The starting design is an antibody Fv modelled against a Pyrobaculum protein annotated as a ferredoxin subunit of nitrite reductase and ring-hydroxylating dioxygenase. All structures and binding effects described here are computed estimates that only experiment could confirm.

Target sequence: MKIKIRDLPEVAIVPIPELEAFVVRRGGEVYVYRDECPHAFCNFTTAGQLEGDHIVCTCHWCKFDLRTGASLTPELTAEPLRKISYRVEGEYIVFT

Starting design: VH: QVQLQESGPGLVKPSETLSLTCTVSGFTGTPYNDHWVRQAPGKGLEWLGVIGSYGRTYYNTPFTSRLTISVDTSKNQFSLKLSSVTAADTAVYYCARSEQGYIDHWGQGTLVTVSS VL: EIVLTQSPDFQSVTPKEKVTITCRASQSVKKFLHWYQQKPDQSPKLLIKHATELESGIPSRFSGSGSGTDFTLTINSLEAEDAATYYCQQDLYLPLTFGQGTKLEIK

Numbering runs sequentially along each chain and follows no antibody scheme. Binder residues are marked VH or VL, and unmarked residues belong to the target.

The Fv sits mainly on target loops. VH N33, VH V50, VH R56 and VH Y58 gather around the ring of F41, and VH N33 also hydrogen-bonds to its backbone. Nearby, VH Y54 lies against the acidic E20, D35 and E36, VH R56 forms a salt bridge with E36, and VH P31 rests on T46 in a helix. VL F32, VL D91 and VL L92 meet H60.

The first step, VH Q100→L, gives a binder predicted to be on par with the starting design. The glutamine, in CDR-H3, only grazes C42 and C59, whereas leucine settles against C59. A nonpolar side chain is a reasonable partner for cysteine, but the contact brings no evident gain, and glutamine stays.

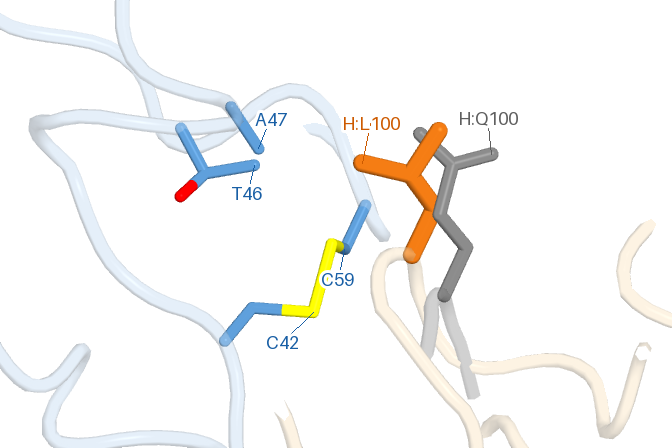
VH Q100→L beside C42, T46, A47 and C59, with the old side chain in gray, the new one in orange and target residues in blue. Throughout, dashed lines are the polar contacts of just the one model drawn; the text follows the consensus of the predictions, so the two can differ.

In a word, the prediction for VL L92→N is worse. This CDR-L3 leucine hydrogen-bonds to H39 through its backbone and leans on H60 and L76. Asparagine keeps the backbone bond but gives up the packing, probably because its small polar amide covers those side chains poorly. The substitution is dropped.

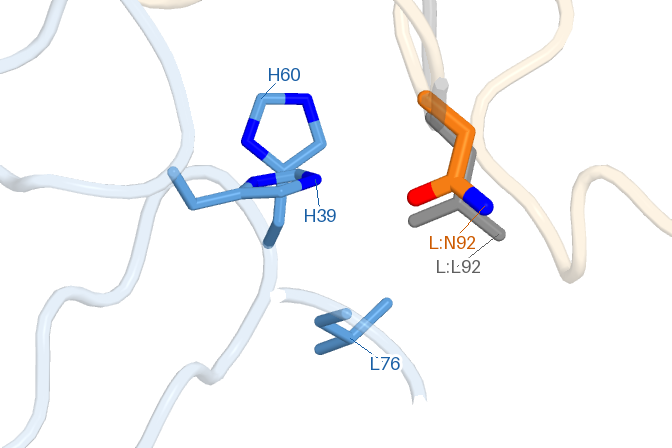
VL L92→N with target residues H39, H60 and L76.

If VH Q100→Y is applied, binding is predicted to go up. Where glutamine brushes C42 and C59, tyrosine holds no consistent contact with the target at all, so the contacts do not explain the gain. The variant becomes the best design so far, and VH Y100 is carried forward.

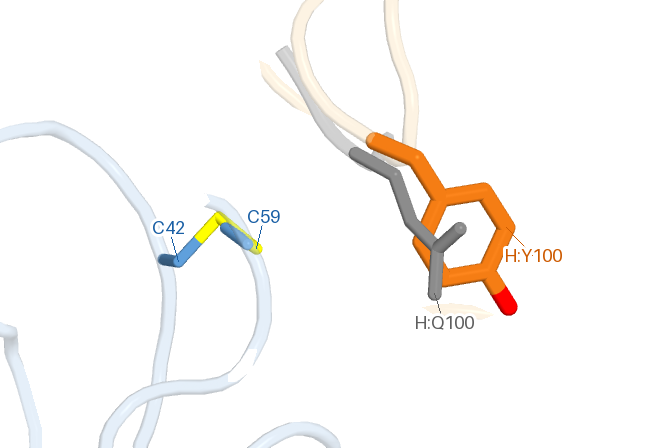
VH Q100→Y with target residues C42 and C59.

Against the target, the VL L92→M form is computed to perform worse than the best design so far. Methionine preserves the backbone bond to H39 and the contact with L76, but neither it nor the neighbouring VL D91 now rests against H60. Since asparagine also loses H60, the position seems to need the branched shape of leucine as well as its hydrophobicity. Leucine is retained.

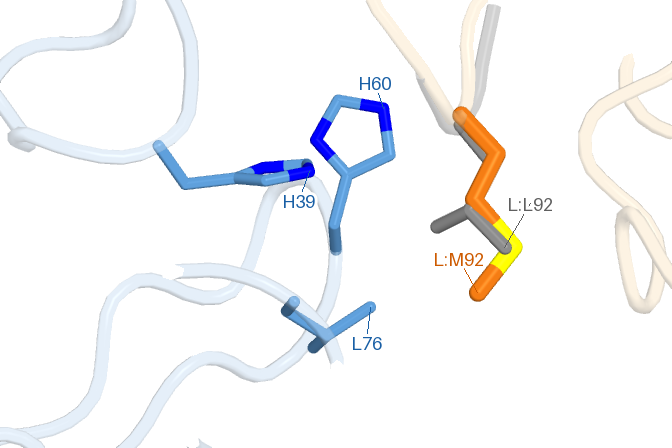
VL L92→M shown with H39, H60 and L76 of the target.

VH P31→L leaves predicted binding about level with the best design so far. In CDR-H1, the proline's contact with T46 gives way to a leucine contact with N43. Elsewhere, VH Y100 picks up T46, and VH R56 loses a hydrogen bond to the backbone of C37. These exchanges may roughly cancel, and proline stays.

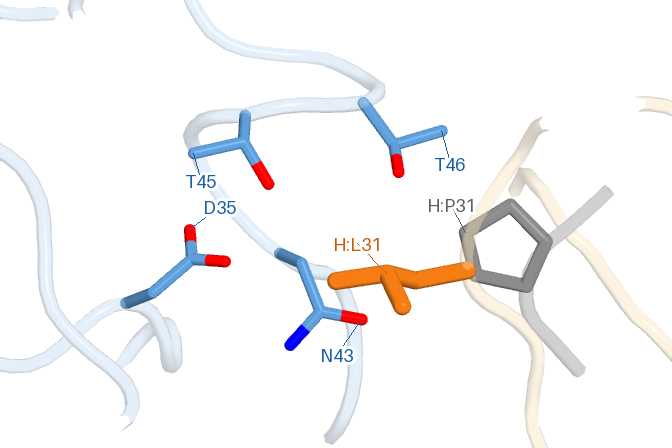
VH P31→L with target residues D35, N43, T45 and T46.

For VL L94→E, the computed verdict is better. Both side chains lie against F41 from CDR-L3, which glutamate can plausibly do with its methylene groups while leaving its charge in water. The contacts change elsewhere: VH P31 trades packing for a backbone hydrogen bond to T46, and VH Y100 reaches T46 and A47. Meanwhile VH R56 loses its bond to the C37 backbone, and VL L92 leaves L76. The gain may reflect a small reseating of the Fv against the helix. VL E94 joins VH Y100 in the best design so far.

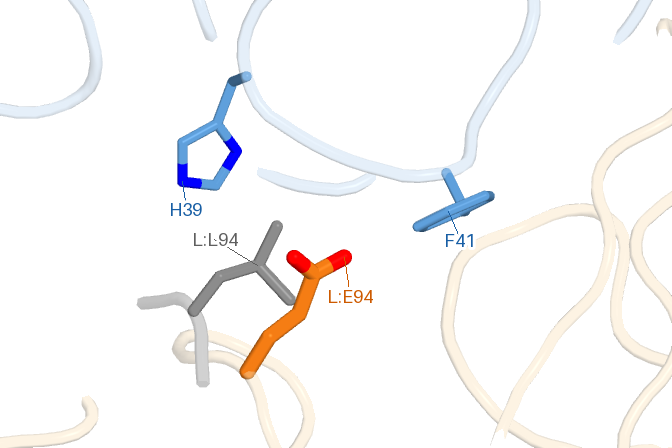
VL L94→E beside target residues H39 and F41.

With VH G101→S applied, binding is expected to rise. Glycine at this CDR-H3 position scarcely reaches C59, while serine fits against both C59 and H60, apparently filling a small gap. The salt bridge from VH R56 to E36 disappears, which suggests that it is dispensable. VH S101 is carried forward with VH Y100 and VL E94.

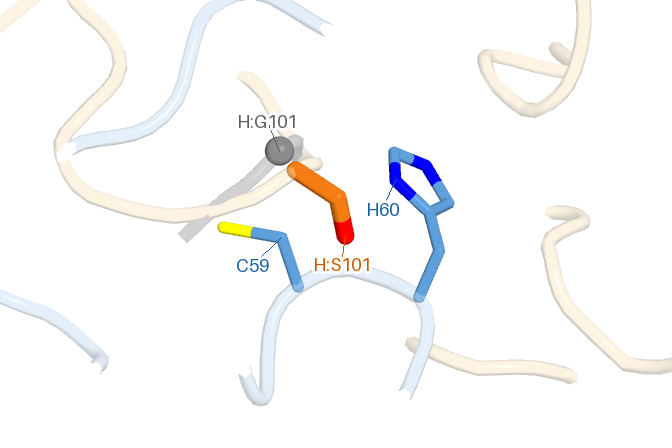
VH G101→S beside target residues C59 and H60.

The VH G52→P form is predicted to perform far worse than the best design so far. The glycine, in CDR-H2, lies just at the edge of F41. Proline presses against that residue, as VH H35 now does, but VH R56 leaves F41 and bonds with E36. VH Y54 loses both its hydrogen bond to D35 and its contact with E36. Proline's bulk or restricted backbone probably displaces its neighbours in the loop, and glycine is kept.

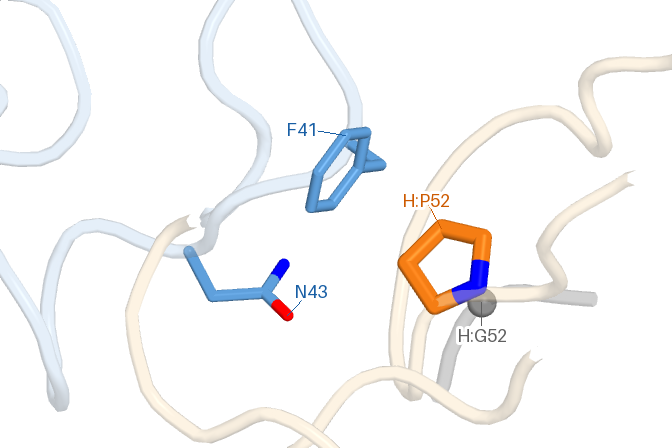
VH G52→P with target residues F41 and N43.

VL E94→V yields a binder predicted to be much looser than the best design so far. Valine still touches F41, but VH S101 loses C59, and VH P31 gives up N43 and reverts from hydrogen bonding to packing at T46. New contacts from VH S53 to N43 and from VH R56 to E36 evidently do not compensate. Leucine, glutamate and valine all reach F41, so that contact alone cannot explain the preference. The length or charge of glutamate may help set the pose, and it stays.

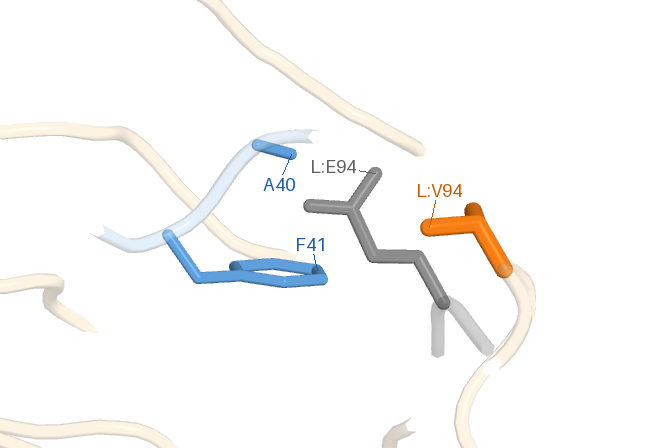
VL E94→V beside target residues A40 and F41.

Put briefly, the prediction for VL L92→R is far worse. Leucine supplies a backbone bond to H39 and a close fit against H60, whereas arginine only skims H39, H60 and L76. VH S101 also loses H60, although VH R56 regains its salt bridge with E36. The long, charged side chain seems to unsettle this whole corner, including the backbone bond that asparagine and methionine preserve. Leucine remains.

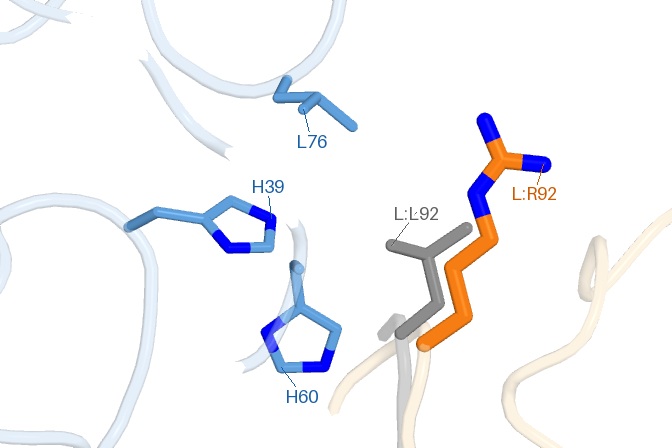
VL L92→R alongside H39, H60 and L76 of the target.

If VH Y54→Q is made, modelled binding falls steeply. Tyrosine spans E20, D35 and E36 and hydrogen-bonds to D35. Glutamine engages only E20, touching it and bonding to its backbone. Farther away, VH P31 loses its bond to T46, VH S101 leaves H60 and VL E94 leaves F41, while the E36 salt bridge returns and VL F32 meets C59. A broad ring tipped with a hydrogen-bond donor appears to suit this acidic patch much better than a flexible amide, and tyrosine is kept.

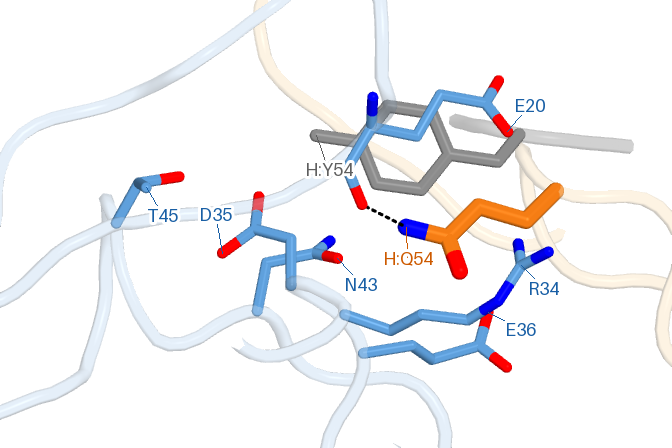
VH Y54→Q with target residues including E20, R34, D35 and E36.

Against the target, the VH N33→Y form is expected to fare far worse than the best design so far. The CDR-H1 asparagine both touches F41 and bonds to its backbone. Tyrosine touches F41 and C42, and its hydrogen bond goes to the C42 backbone instead. Around it, VH W47 meets F41, VH R56 shifts from F41 to E36, VH P31 loses its T46 bond and VL F32 loses W61. The large ring probably crowds a site that asparagine already fits, so the substitution is set aside.

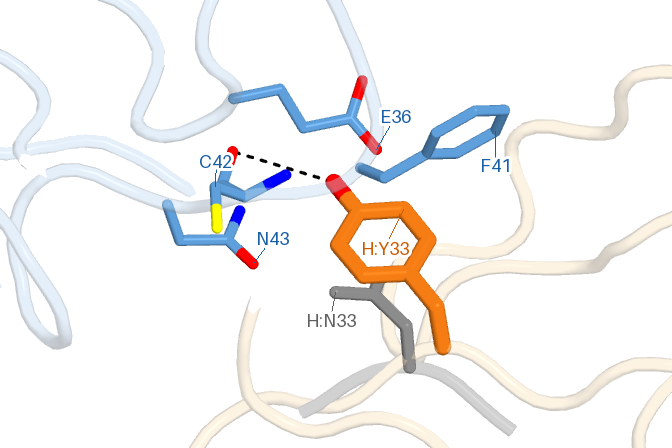
VH N33→Y with target residues E36, F41, C42 and N43.

VH R56→F gives a binder predicted to be far looser than the best design so far. Arginine lies against F41 in that design, even without its salt bridge. Phenylalanine might seem a natural partner for another aromatic ring, but the variant cannot be placed reliably on the target, so the structural cause is uncertain. Arginine stays.

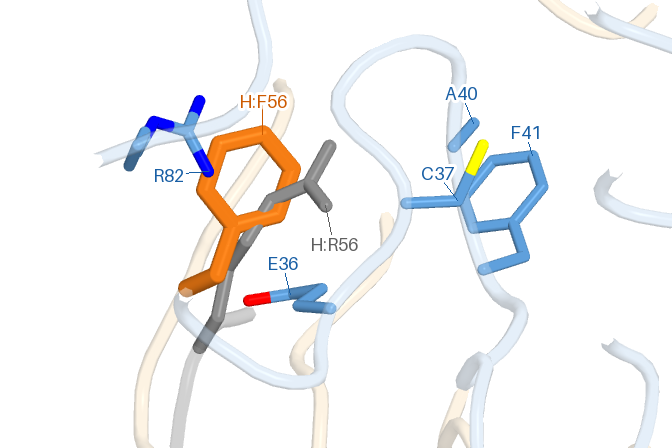
VH R56→F with target residues E36, C37, A40, F41 and R82.

One word sums up the prediction for VL F32→Y: worse. The CDR-L1 phenylalanine rests against H60 and W61. Tyrosine keeps H60 and adds a hydrogen bond to its backbone, and VH Y100 gains C59, but the contact with W61 is lost. The new bond may not repay both that loss and the cost of taking a hydroxyl out of water. Phenylalanine is retained.

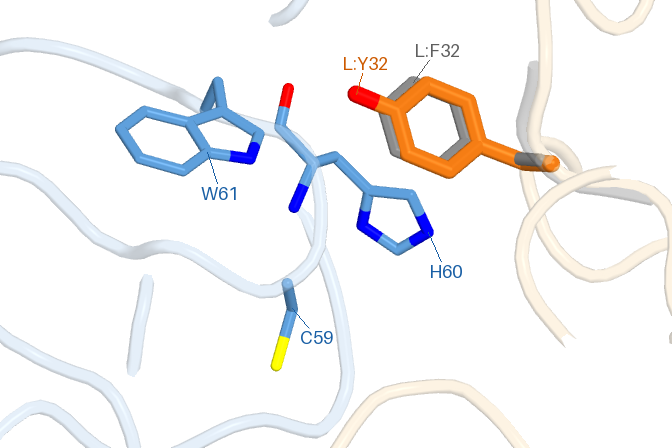
VL F32→Y beside target residues C59, H60 and W61.

When VH Y54→S is applied, binding is predicted to drop sharply. No dependable pose emerges, so the contacts of serine are unknown. It keeps a hydroxyl but is presumably too short to cover E20, D35 and E36 as tyrosine does. Together with the glutamine result, this suggests that hydrogen-bonding ability alone is not enough here. Tyrosine stays.

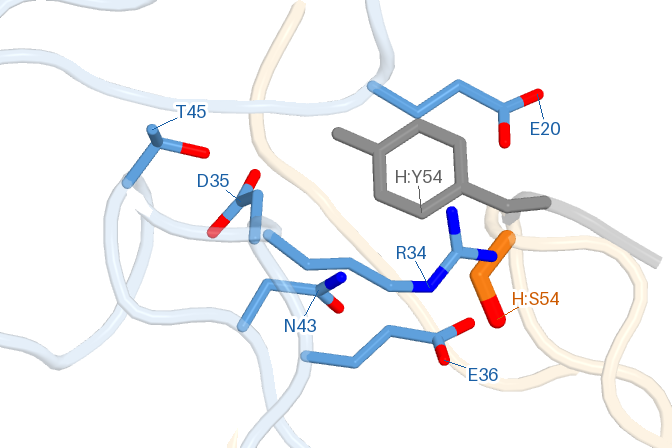
VH Y54→S, laid onto the earlier design's pose, with target residues including E20, D35 and E36.

The VH G52→I form is computed to perform far worse than the best design so far. Where glycine hardly meets F41, isoleucine lies against both F41 and E36. As with proline, VH Y54 loses E36, and VH R56 leaves F41 while regaining its salt bridge. Here VH R56 also comes close to the like charge of R82, and VH P31 loses its T46 bond as VH S53 gains one to N43. Similar losses from such different side chains suggest that the loop needs this space left open, and glycine is kept.

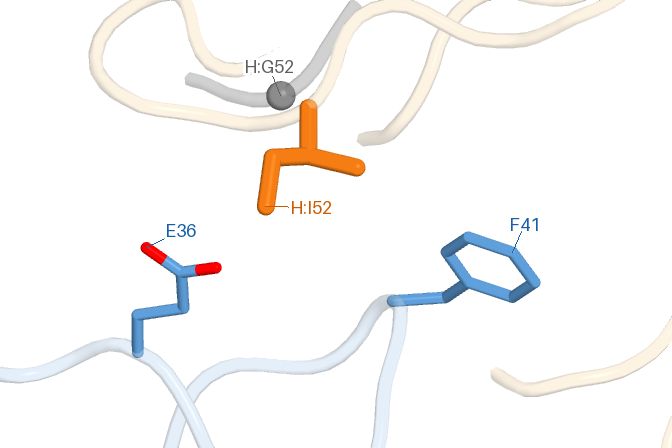
VH G52→I beside target residues E36 and F41.

The best design overall carries VH Q100→Y, VH G101→S and VL L94→E. It is predicted to bind far better than the starting design, and its interface is modelled with confidence.

Final design: VH: QVQLQESGPGLVKPSETLSLTCTVSGFTGTPYNDHWVRQAPGKGLEWLGVIGSYGRTYYNTPFTSRLTISVDTSKNQFSLKLSSVTAADTAVYYCARSEYSYIDHWGQGTLVTVSS VL: EIVLTQSPDFQSVTPKEKVTITCRASQSVKKFLHWYQQKPDQSPKLLIKHATELESGIPSRFSGSGSGTDFTLTINSLEAEDAATYYCQQDLYEPLTFGQGTKLEIK

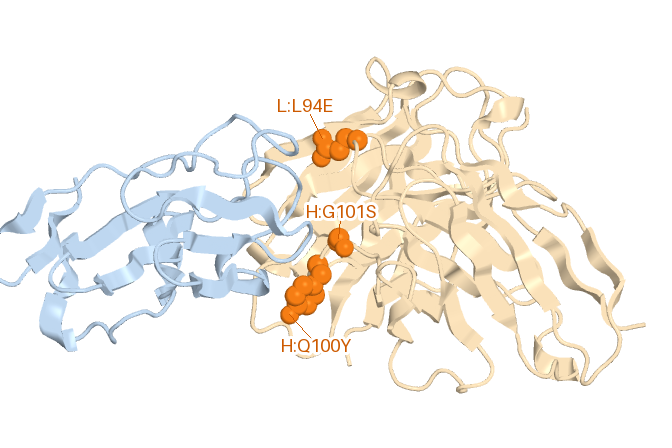
The whole final complex, with the target in pale blue, the binder in pale orange and the side chains that differ from the start as orange spheres.

The predictions favor a binder that surrounds F41 and H60 and covers the acidic patch of E20, D35 and E36. Around F41, they favor a compact amide at VH 33 to bond with the target backbone, arginine at VH 56, and glutamate over leucine or valine at VL 94. VH V50 and VH Y58 also line this site, though neither is varied. The acidic patch is best served by the ring and hydroxyl of VH Y54, with glycine at VH 52 apparently leaving it room.

Around H60, the favored side chains are leucine at VL 92, a small serine at VH 101 and phenylalanine at VL 32, which also reaches W61, alongside the hydrogen bonds of the unvaried VL D91. Tyrosine is preferred at VH 100 and ends up against A47, although its benefit appears before that contact does.

The predictions disfavor added bulk at VH 33 or VH 52, smaller polar residues at VH 54, phenylalanine at VH 56, a hydroxyl on the VL 32 ring, and replacements at VL 92 that let go of H60. They also give no reason to chase the salt bridge to E36, which returns in several much poorer variants. On this target, a new contact is best judged together with the contacts it displaces.